# Changing a nanobody against a TetR-like protein

A phenylalanine on one of the target's helices lies amid the binding site, with greasy side chains around it and lysines, histidines and a glutamate farther out. The target is a TetR-like C-terminal domain-containing protein from Bacillaceae, and the binder is a nanobody of 117 residues. All structures and binding effects here are computed, so none should be taken as an experimental result.

Target sequence: MHLTSNAIKIFAHVEKHSKFYALIVKSKVLNSFQSEICTTLKTLALEDLIAKRTDLTVDPHLLASFYSYAIYGIILEWINGGFKHSSIFMAEQLLEIIKMKRGNL

Starting nanobody: QVQLQESGGGLVQPGGSLRLSCAASGSIISKANMGWYRQAPGKQREPVAISIAGGITYYAEPVKGRFTISRDNAQNKVYLQMNSLKPEDTAVYYCWLLDLASFRDSWGQGTQVTVSS

The two are predicted to dock like this:
């Protein structure tokens, strides 16, 4: 199964900066950082949607926004669990989750 | 090309203070996530203080209440005020910049802080 370059890029980035992400997540302040990272995740998700589909029945900006928050939630789970899975495993799990949703559509 | 240059390190007695400075070029710090990391001998580099775009700050537990990160956007500088220094704070301190839009980060060359009697 082939991983998208942006899925790999996202989790590789978070793993590279794991101590930064752990510091921010363990703080008591839920805040503007979520908005900042989700903006980048939306941009990356939109790139993938445009590259892979030409006839979406859903507004691609809404779909990219949906994925950005879903991806952020998976990132939070990984950080809070102590980065126990590899970045490649995390990217593979994201892809499988996306395939499950498309299989129901 | 982003360049970061630290200054202000040195030798100080326990309980003393230092102020580190980081001058940035090639990027506007008001739009960047900035921070200070440190690396003690034989240890991995670790974050000490983070200032995200928009100004919210985060501190590692060992330095909370003793260290303060701040910005001077007009001079494109970030600072680390270090008070009540302990021998455990001895390390090379690195300025760090992260651009979340590109996932690119930049490091300074480091400045040595030594806390010793």
């Amino acid at each position: 199964m082939h991983l998208t370059s942006n899925a790999i890029k996202i989790f590789a980035h978070v793993e590279k900066h794991s101590k930064f992400y752990a510091l921010i997540v363990k703080s008591k302040v839920l805040n503007s950082f979520q908005s900042e990272i989700c903006t980048t995740l939306k941009t990356l998700a939109l790139e993938d949607l445009i590259a892979k589909r030409t006839d979406l029945t859903v507004d691609p900006h809404l779909l990219a926004s949906f994925y950005s928050y879903a991806i952020y939630g998976i990132i939070l789970e990984w950080i809070n669990g102590g980065f126990k899975h590899s970045s490649i495993f995390m990217a593979e799990q994201l892809l499988e989750i996306i395939k499950m949703k498309r299989g129901n559509l | 090309q982003v360049q970061l240059q630290e200054s202000g390190g040195g030798l100080v007695q326990p309980g003393g203070s230092l102020r580190l400075s980081c001058a940035a070029s090639g990027s506007i710090i008001s739009k960047a996530n900035m921070g200070w990391y440190r690396q003690a001998p034989g240890k991995q580099r670790e974050p000490v203080a983070i200032s995200i775009a928009g100004g919210i700050t985060y501190y590692a537990e060992p330095v909370k209440g003793r260290f303060t990160i701040s910005r001077d956007n007009a001079q494109n500088k970030v600072y680390l005020q270090m008070n009540s220094l302990k021998p455990e704070d001895t390390a090379v301190y690195y300025c760090w910049l992260l651009d979340l839009a590109s996932f690119r980060d930049s490091w300074g060359q480091g400045t040595q802080v030594t806390v010793s009697s």

Numbering runs sequentially along each chain and follows no antibody scheme. Each round changes the parent, meaning the best design so far.

## Y58L and L100K

Do Y58L and L100K reduce predicted affinity? Yes, it seems to fall, so neither is kept.

In CDR2, leucine 58 keeps the tyrosine's contacts with target L23 and I24 and trades S27 for V29. In CDR3, lysine 100 still meets target E36 but loses the leucine's hold on F33 and I37. Giving up that nonpolar packing is a plausible cost.

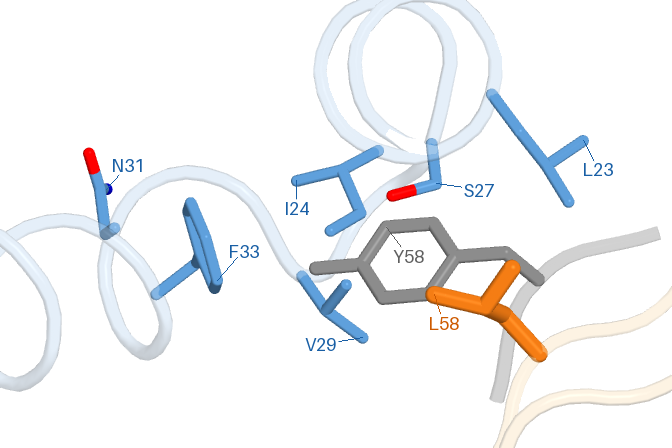
Y58L near target L23, I24, S27 and V29, with the old side chain gray, the new one orange and target residues blue. Here and below, any dashes link polar atoms that lie close in one sampled model; the text counts only contacts that most of the models share.

## G54S and Y58E

Where does the G54S and Y58E variant land relative to the parent? Above it in predicted binding, so both changes carry forward.

In CDR2, glycine 54 has no lasting contact, while serine grazes target S32. Glutamate 58 keeps target L23 and S27 but releases I24, which binder I50 picks up. A negative charge may suit the neighborhood of target K28, though these contacts do not clearly explain the gain.

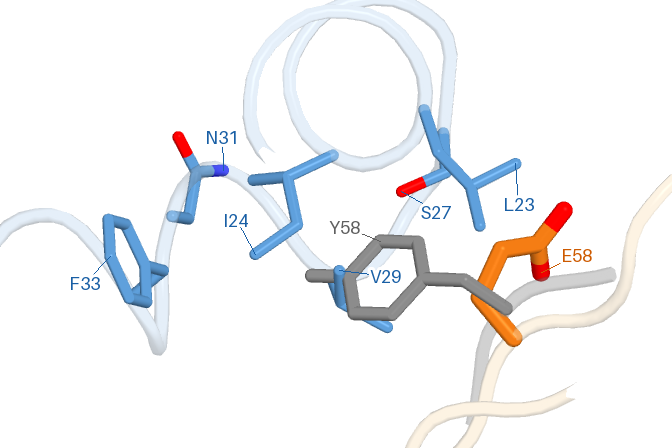
Y58E beside target L23, I24, S27 and V29.

## I50L and L98Y

Do I50L and L98Y improve or worsen binding? They are predicted to worsen it greatly, and the parent stays.

Leucine 50 in CDR2 keeps target F20 and I24 but misses L23. Tyrosine 98 in CDR3 hydrogen bonds to target H13 but leaves F20. Binder L100 also loses its backbone hydrogen bond to target T40, suggesting that the new shapes unsettle their neighbors.

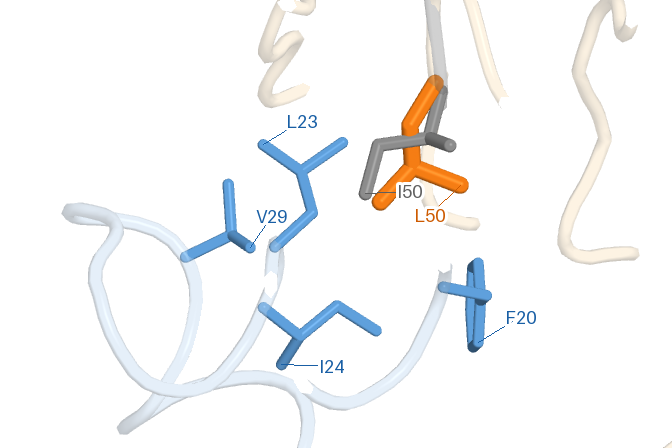
I50L among target F20, L23, I24 and V29.

## I52K and A53Y

Is the I52K and A53Y variant a stronger binder? No, it is predicted to be far weaker and is set aside.

In the parent's CDR2, I52 rests on target S32 and F33, and A53 just reaches E36. The variant cannot be placed reliably, so its contacts are unknown. A charge beside the target's phenylalanine, or a ring replacing a methyl group, could be hard to accommodate.

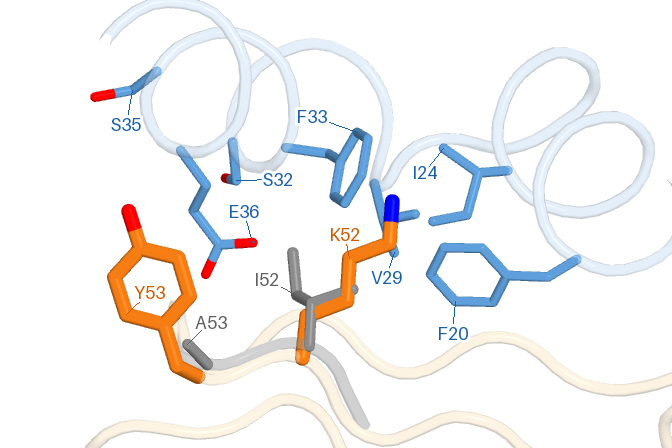
I52K and A53Y laid onto the parent's pose, near target S32, F33 and E36.

## S54G and L100D

True or false: S54G with L100D would outperform the parent. False, the pair is expected to fall far short and is dropped.

Returning to glycine removes the light touch on target S32. Aspartate 100 keeps the backbone bond to target T40, but loses the leucine's packing against H13, F33, E36 and I37. It also puts a negative charge near E36, which probably adds repulsion.

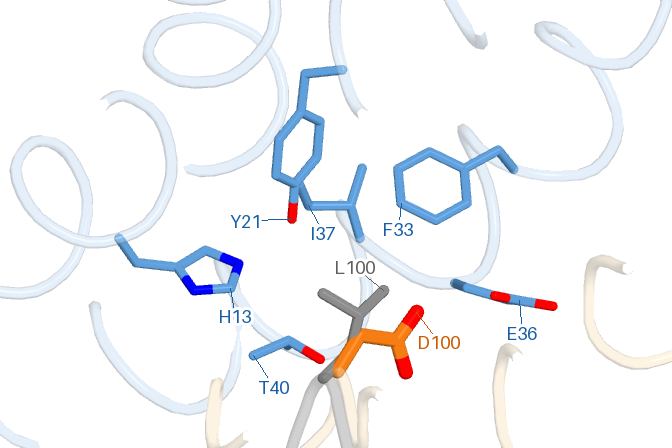
L100D with target H13, F33, E36, I37 and T40.

## I56P and D105R

Could you tell me whether I56P and D105R improve affinity? No, predicted affinity drops sharply, and the parent remains.

Binder I56 in CDR2 ordinarily leans on target V29, while D105 in CDR3 forms a salt bridge with K16 and touches H17. No dependable pose emerges for the variant. Arginine would face a like charge at K16, and proline may distort CDR2.

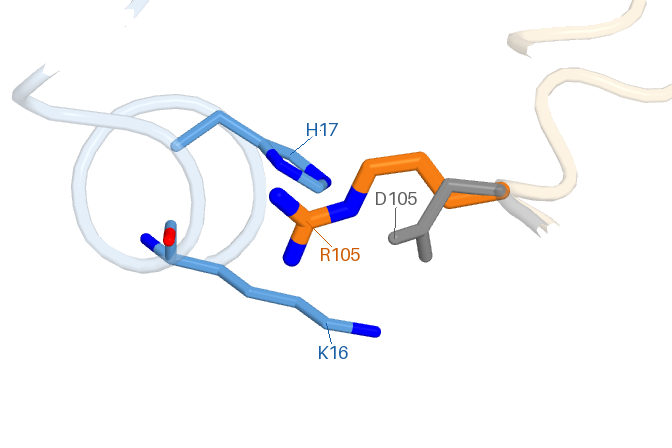
D105R laid onto the parent's pose, beside target K16 and H17.

## I52Y and A101S

Do I52Y and A101S reduce predicted affinity? Yes, steeply, so both are discarded.

The parent's I52 lies against target S32 and F33, and A101 in CDR3 only skims T40. The variant's position on the target is uncertain. Tyrosine may be too bulky for the isoleucine's space, although the serine's share is unknown.

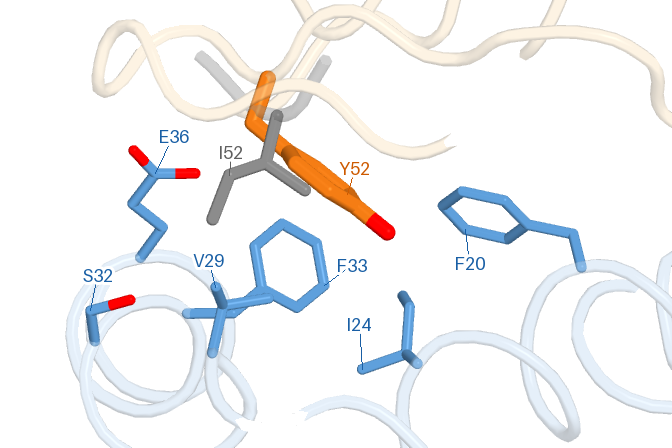
I52Y near target V29, S32, F33 and E36.

## I50N and S54D

Where do I50N and S54D leave the design relative to the parent? Far below it in predicted binding, and neither is retained.

Asparagine 50 holds only target F20, letting go of L23 and I24. Aspartate 54 gains a hydrogen bond to target S32, while binder I52 loses S32 and binder L100 loses I37. The new bond seems poor compensation for putting a polar amide on a greasy patch.

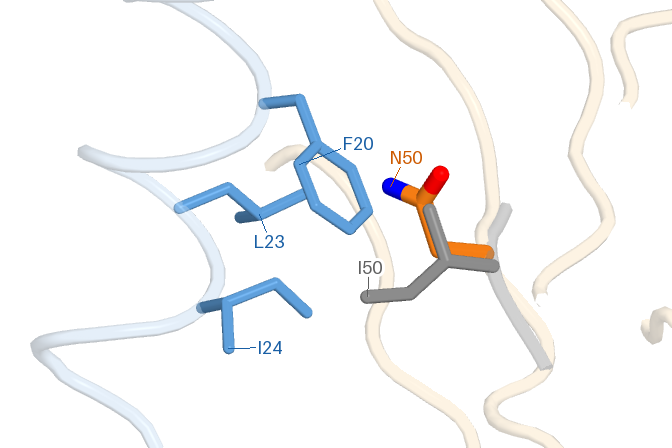
I50N facing target F20, L23 and I24.

## E58T and L100Y

Do E58T and L100Y help or hurt binding? They are predicted to hurt it, so the parent stands.

Threonine 58 keeps target L23 and S27 and adds V29. Tyrosine 100 covers the leucine's partners and hydrogen bonds to target Y21, but the backbone bond to T40 disappears. Binder I50 also comes off target L23 and I24. The extra reach may cost a good fit elsewhere.

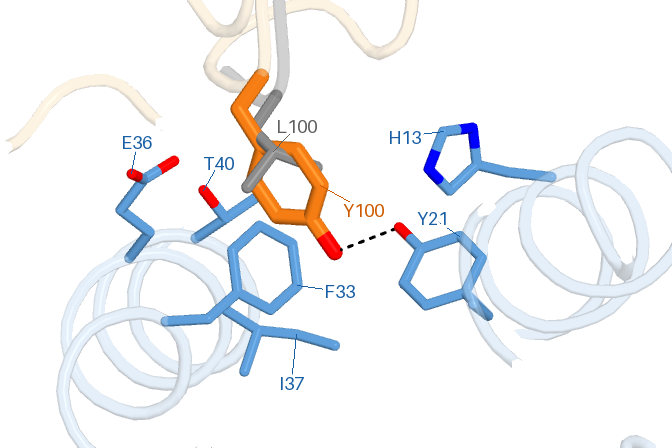
L100Y among target H13, Y21, F33, E36, I37 and T40.

## Y59V and L98W

Is the Y59V and L98W variant a stronger binder? No, it is modelled as weaker and goes no further.

Position 59 in CDR2 only brushes target L23 with either residue. Tryptophan 98 hydrogen bonds to target H13 and reaches Y21 and F33, but leaves F20. Binder L100 again loses its bond to target T40, so the large ring may be displacing CDR3.

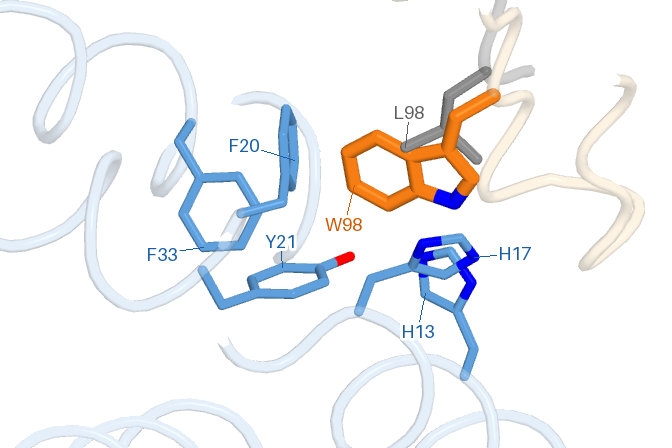
L98W with target H13, F20, Y21 and F33.

## I50V and F103Y

True or false: I50V with F103Y would outperform the parent. False, the pair is predicted to do much worse and is left behind.

The shorter valine 50 no longer reaches target I24. In CDR3, F103 nestles among target K9, I10, H13, T40 and L44, whereas tyrosine keeps only I10 and T40. Binder L100's bond to T40 goes too. The added hydroxyl may keep the ring from seating.

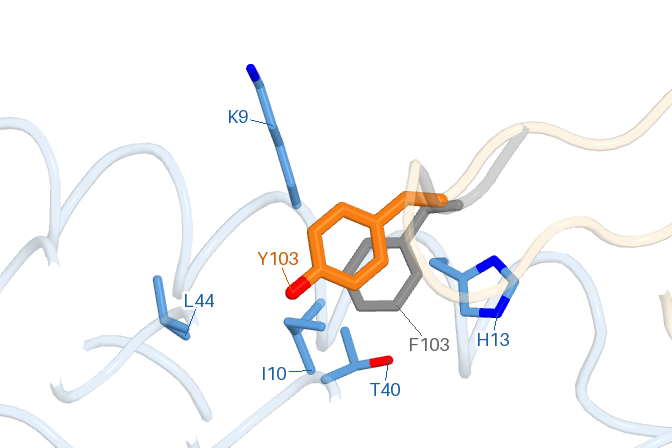
F103Y beside target K9, I10, H13, T40 and L44.

## I52Y and L98S

Could you say whether I52Y and L98S improve affinity? No, computed affinity falls heavily, and the parent is unchanged.

These changes replace the side chains that meet target S32 and F33 (binder I52) and target H13 and F20 (binder L98). The variant has no trustworthy pose. Both I52Y variants share that fate, which casts suspicion on the tyrosine without isolating it.

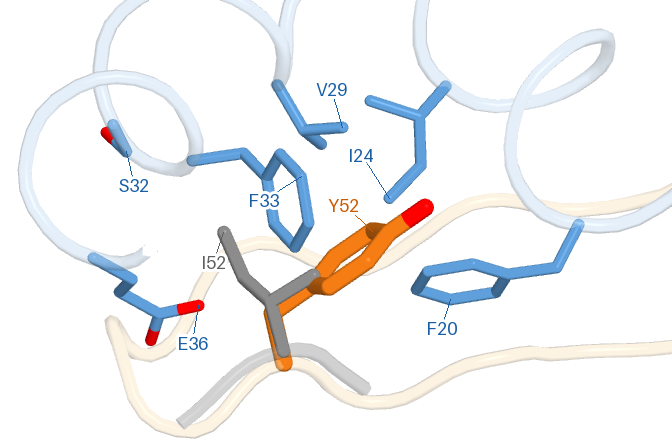
I52Y laid onto the parent's pose, near target V29, S32 and F33.

## L100F and A101Y

Do L100F and A101Y reduce predicted affinity? Yes, by a wide margin, so neither carries forward.

Phenylalanine 100 touches target E36, I37 and T40, but loses H13, F33 and the backbone bond to T40. Tyrosine 101, like alanine, hardly meets T40. Being hydrophobic appears insufficient at position 100, where a flat ring may fit less well than branched leucine.

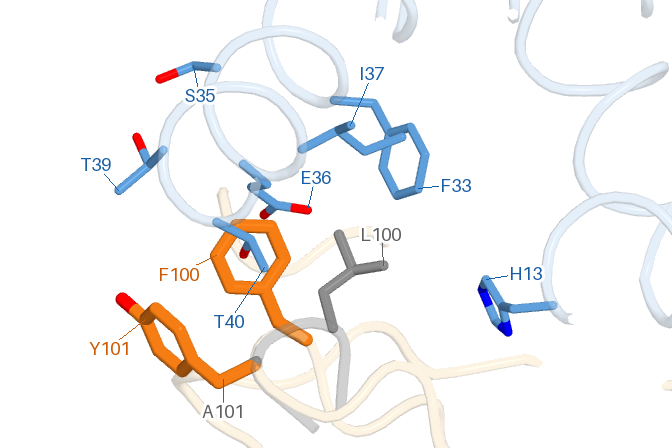
L100F and A101Y near target F33, E36, I37 and T40.

## L98V and L100F

Where does the L98V and L100F variant land relative to the parent? Far below it in the predictions, so it is dropped.

Valine 98 makes only faint contact with the leucine's partners, target H13 and F20. Phenylalanine 100 now extends to target F20 and Y21, again without the T40 bond. Binder I50 loses target I24 and binder I52 loses F33, suggesting a disturbance that spreads to CDR2.

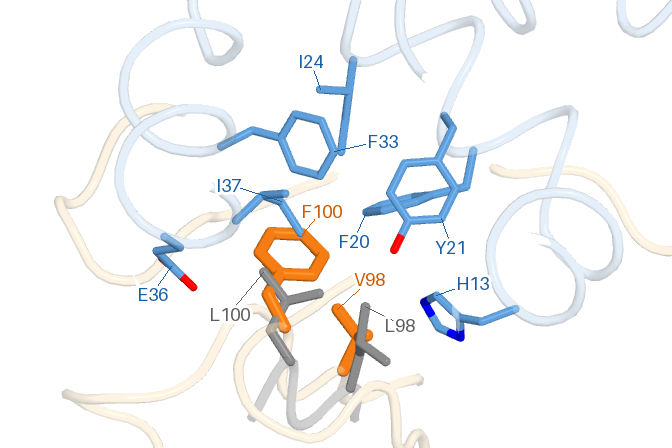
L100F and L98V among target H13, F20, Y21, F33 and I37.

## L98N and A101H

Do L98N and A101H improve or worsen binding? They are expected to worsen it considerably, and the parent holds.

Asparagine 98 loses target F20 and scarcely reaches H13. Histidine 101 merely grazes target T40 and T43, and binder L100's bond to T40 is lost. A small polar residue at 98 probably supports the loop less well than leucine.

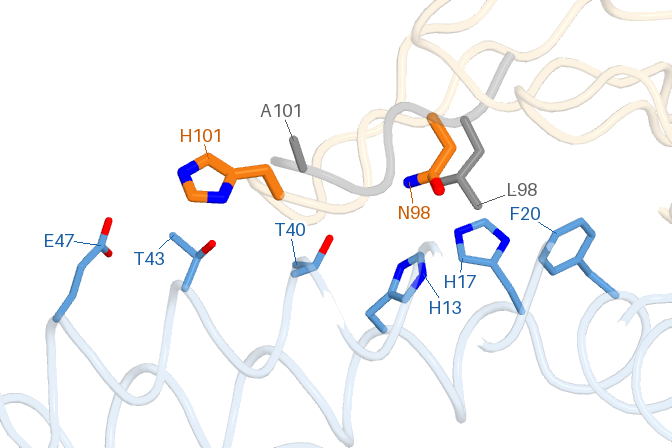
L98N and A101H near target H13, F20, T40 and T43.

## A32M and N33I

Is the A32M and N33I variant a stronger binder? Yes, it is predicted to be stronger and becomes the parent.

In CDR1, binder position 32 makes no lasting contact before or after. Binder N33 only brushes target F33 and E36 in the parent, whereas isoleucine settles against both F20 and F33. Binder I52 gains target V29, while binder L98 gives up F20. Nonpolar contact with two aromatic rings is the likely benefit, though an indirect effect of methionine remains possible.

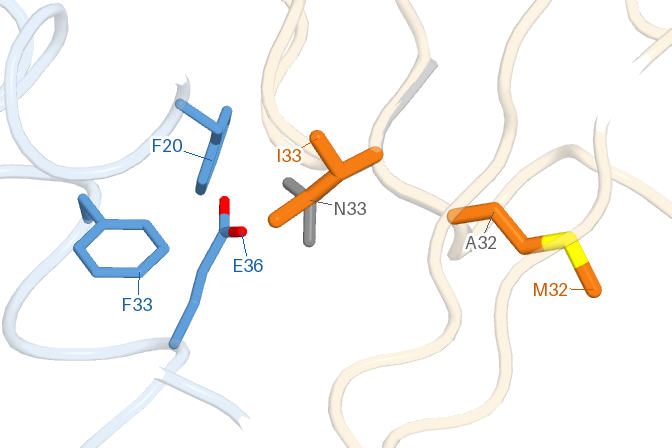
N33I and A32M with target F20, F33 and E36.

## A53I and I56A

True or false: A53I with I56A would outperform the parent. True, predicted binding improves, and both changes are kept.

In CDR2, isoleucine 53 preserves the alanine's backbone hydrogen bond to target E36 and adds side-chain contact with it. Alanine 56 still touches target V29 despite being smaller. The added packing may explain the gain, but the two changes are not tested apart.

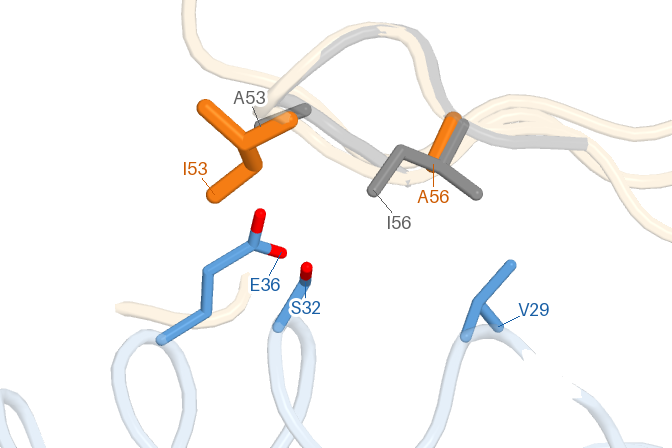
A53I and I56A beside target V29, S32 and E36.

## The resulting design

The best design overall carries A32M, N33I, A53I, G54S, I56A and Y58E. Its interface is modelled with confidence, and its predicted binding is far better than that of the start.

Final nanobody: QVQLQESGGGLVQPGGSLRLSCAASGSIISKMIMGWYRQAPGKQREPVAISIISGATEYAEPVKGRFTISRDNAQNKVYLQMNSLKPEDTAVYYCWLLDLASFRDSWGQGTQVTVSS

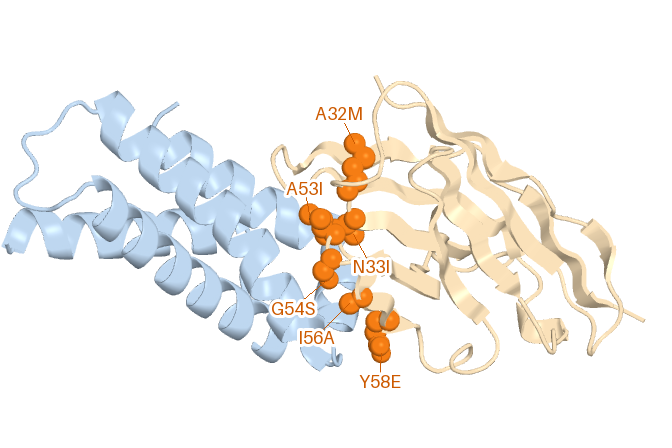
The final complex, with the target pale blue, the binder pale orange and side chains that differ from the start as orange spheres.

## What this target wants

The predictions favor branched, nonpolar side chains over the target's F20, L23, I24, V29, F33 and I37. Binder I33, I50, I52 and L100 supply them, with L98 against target H13. Binder F103 fits beside target I10 and L44, and W96 lies on H17 and F20.

Around this core, the favored design pairs binder D105 with target K16 and binder E58 with target K28. The backbone at binder positions 53 and 54 hydrogen bonds to target E36, and that of L100 to T40. Framework Q44 and R45 bond to target K19. Alanine suffices at binder position 56.

The predictions argue against rings or charges at binder positions 52 and 100, reversing the charge at 105, and even modest departures from I50, L98 and F103. Because changes come in pairs, these lessons are inferences, firmest where a position is varied repeatedly. A new hydrogen bond or an extra contact is not enough for predicted improvement when the surrounding fit suffers.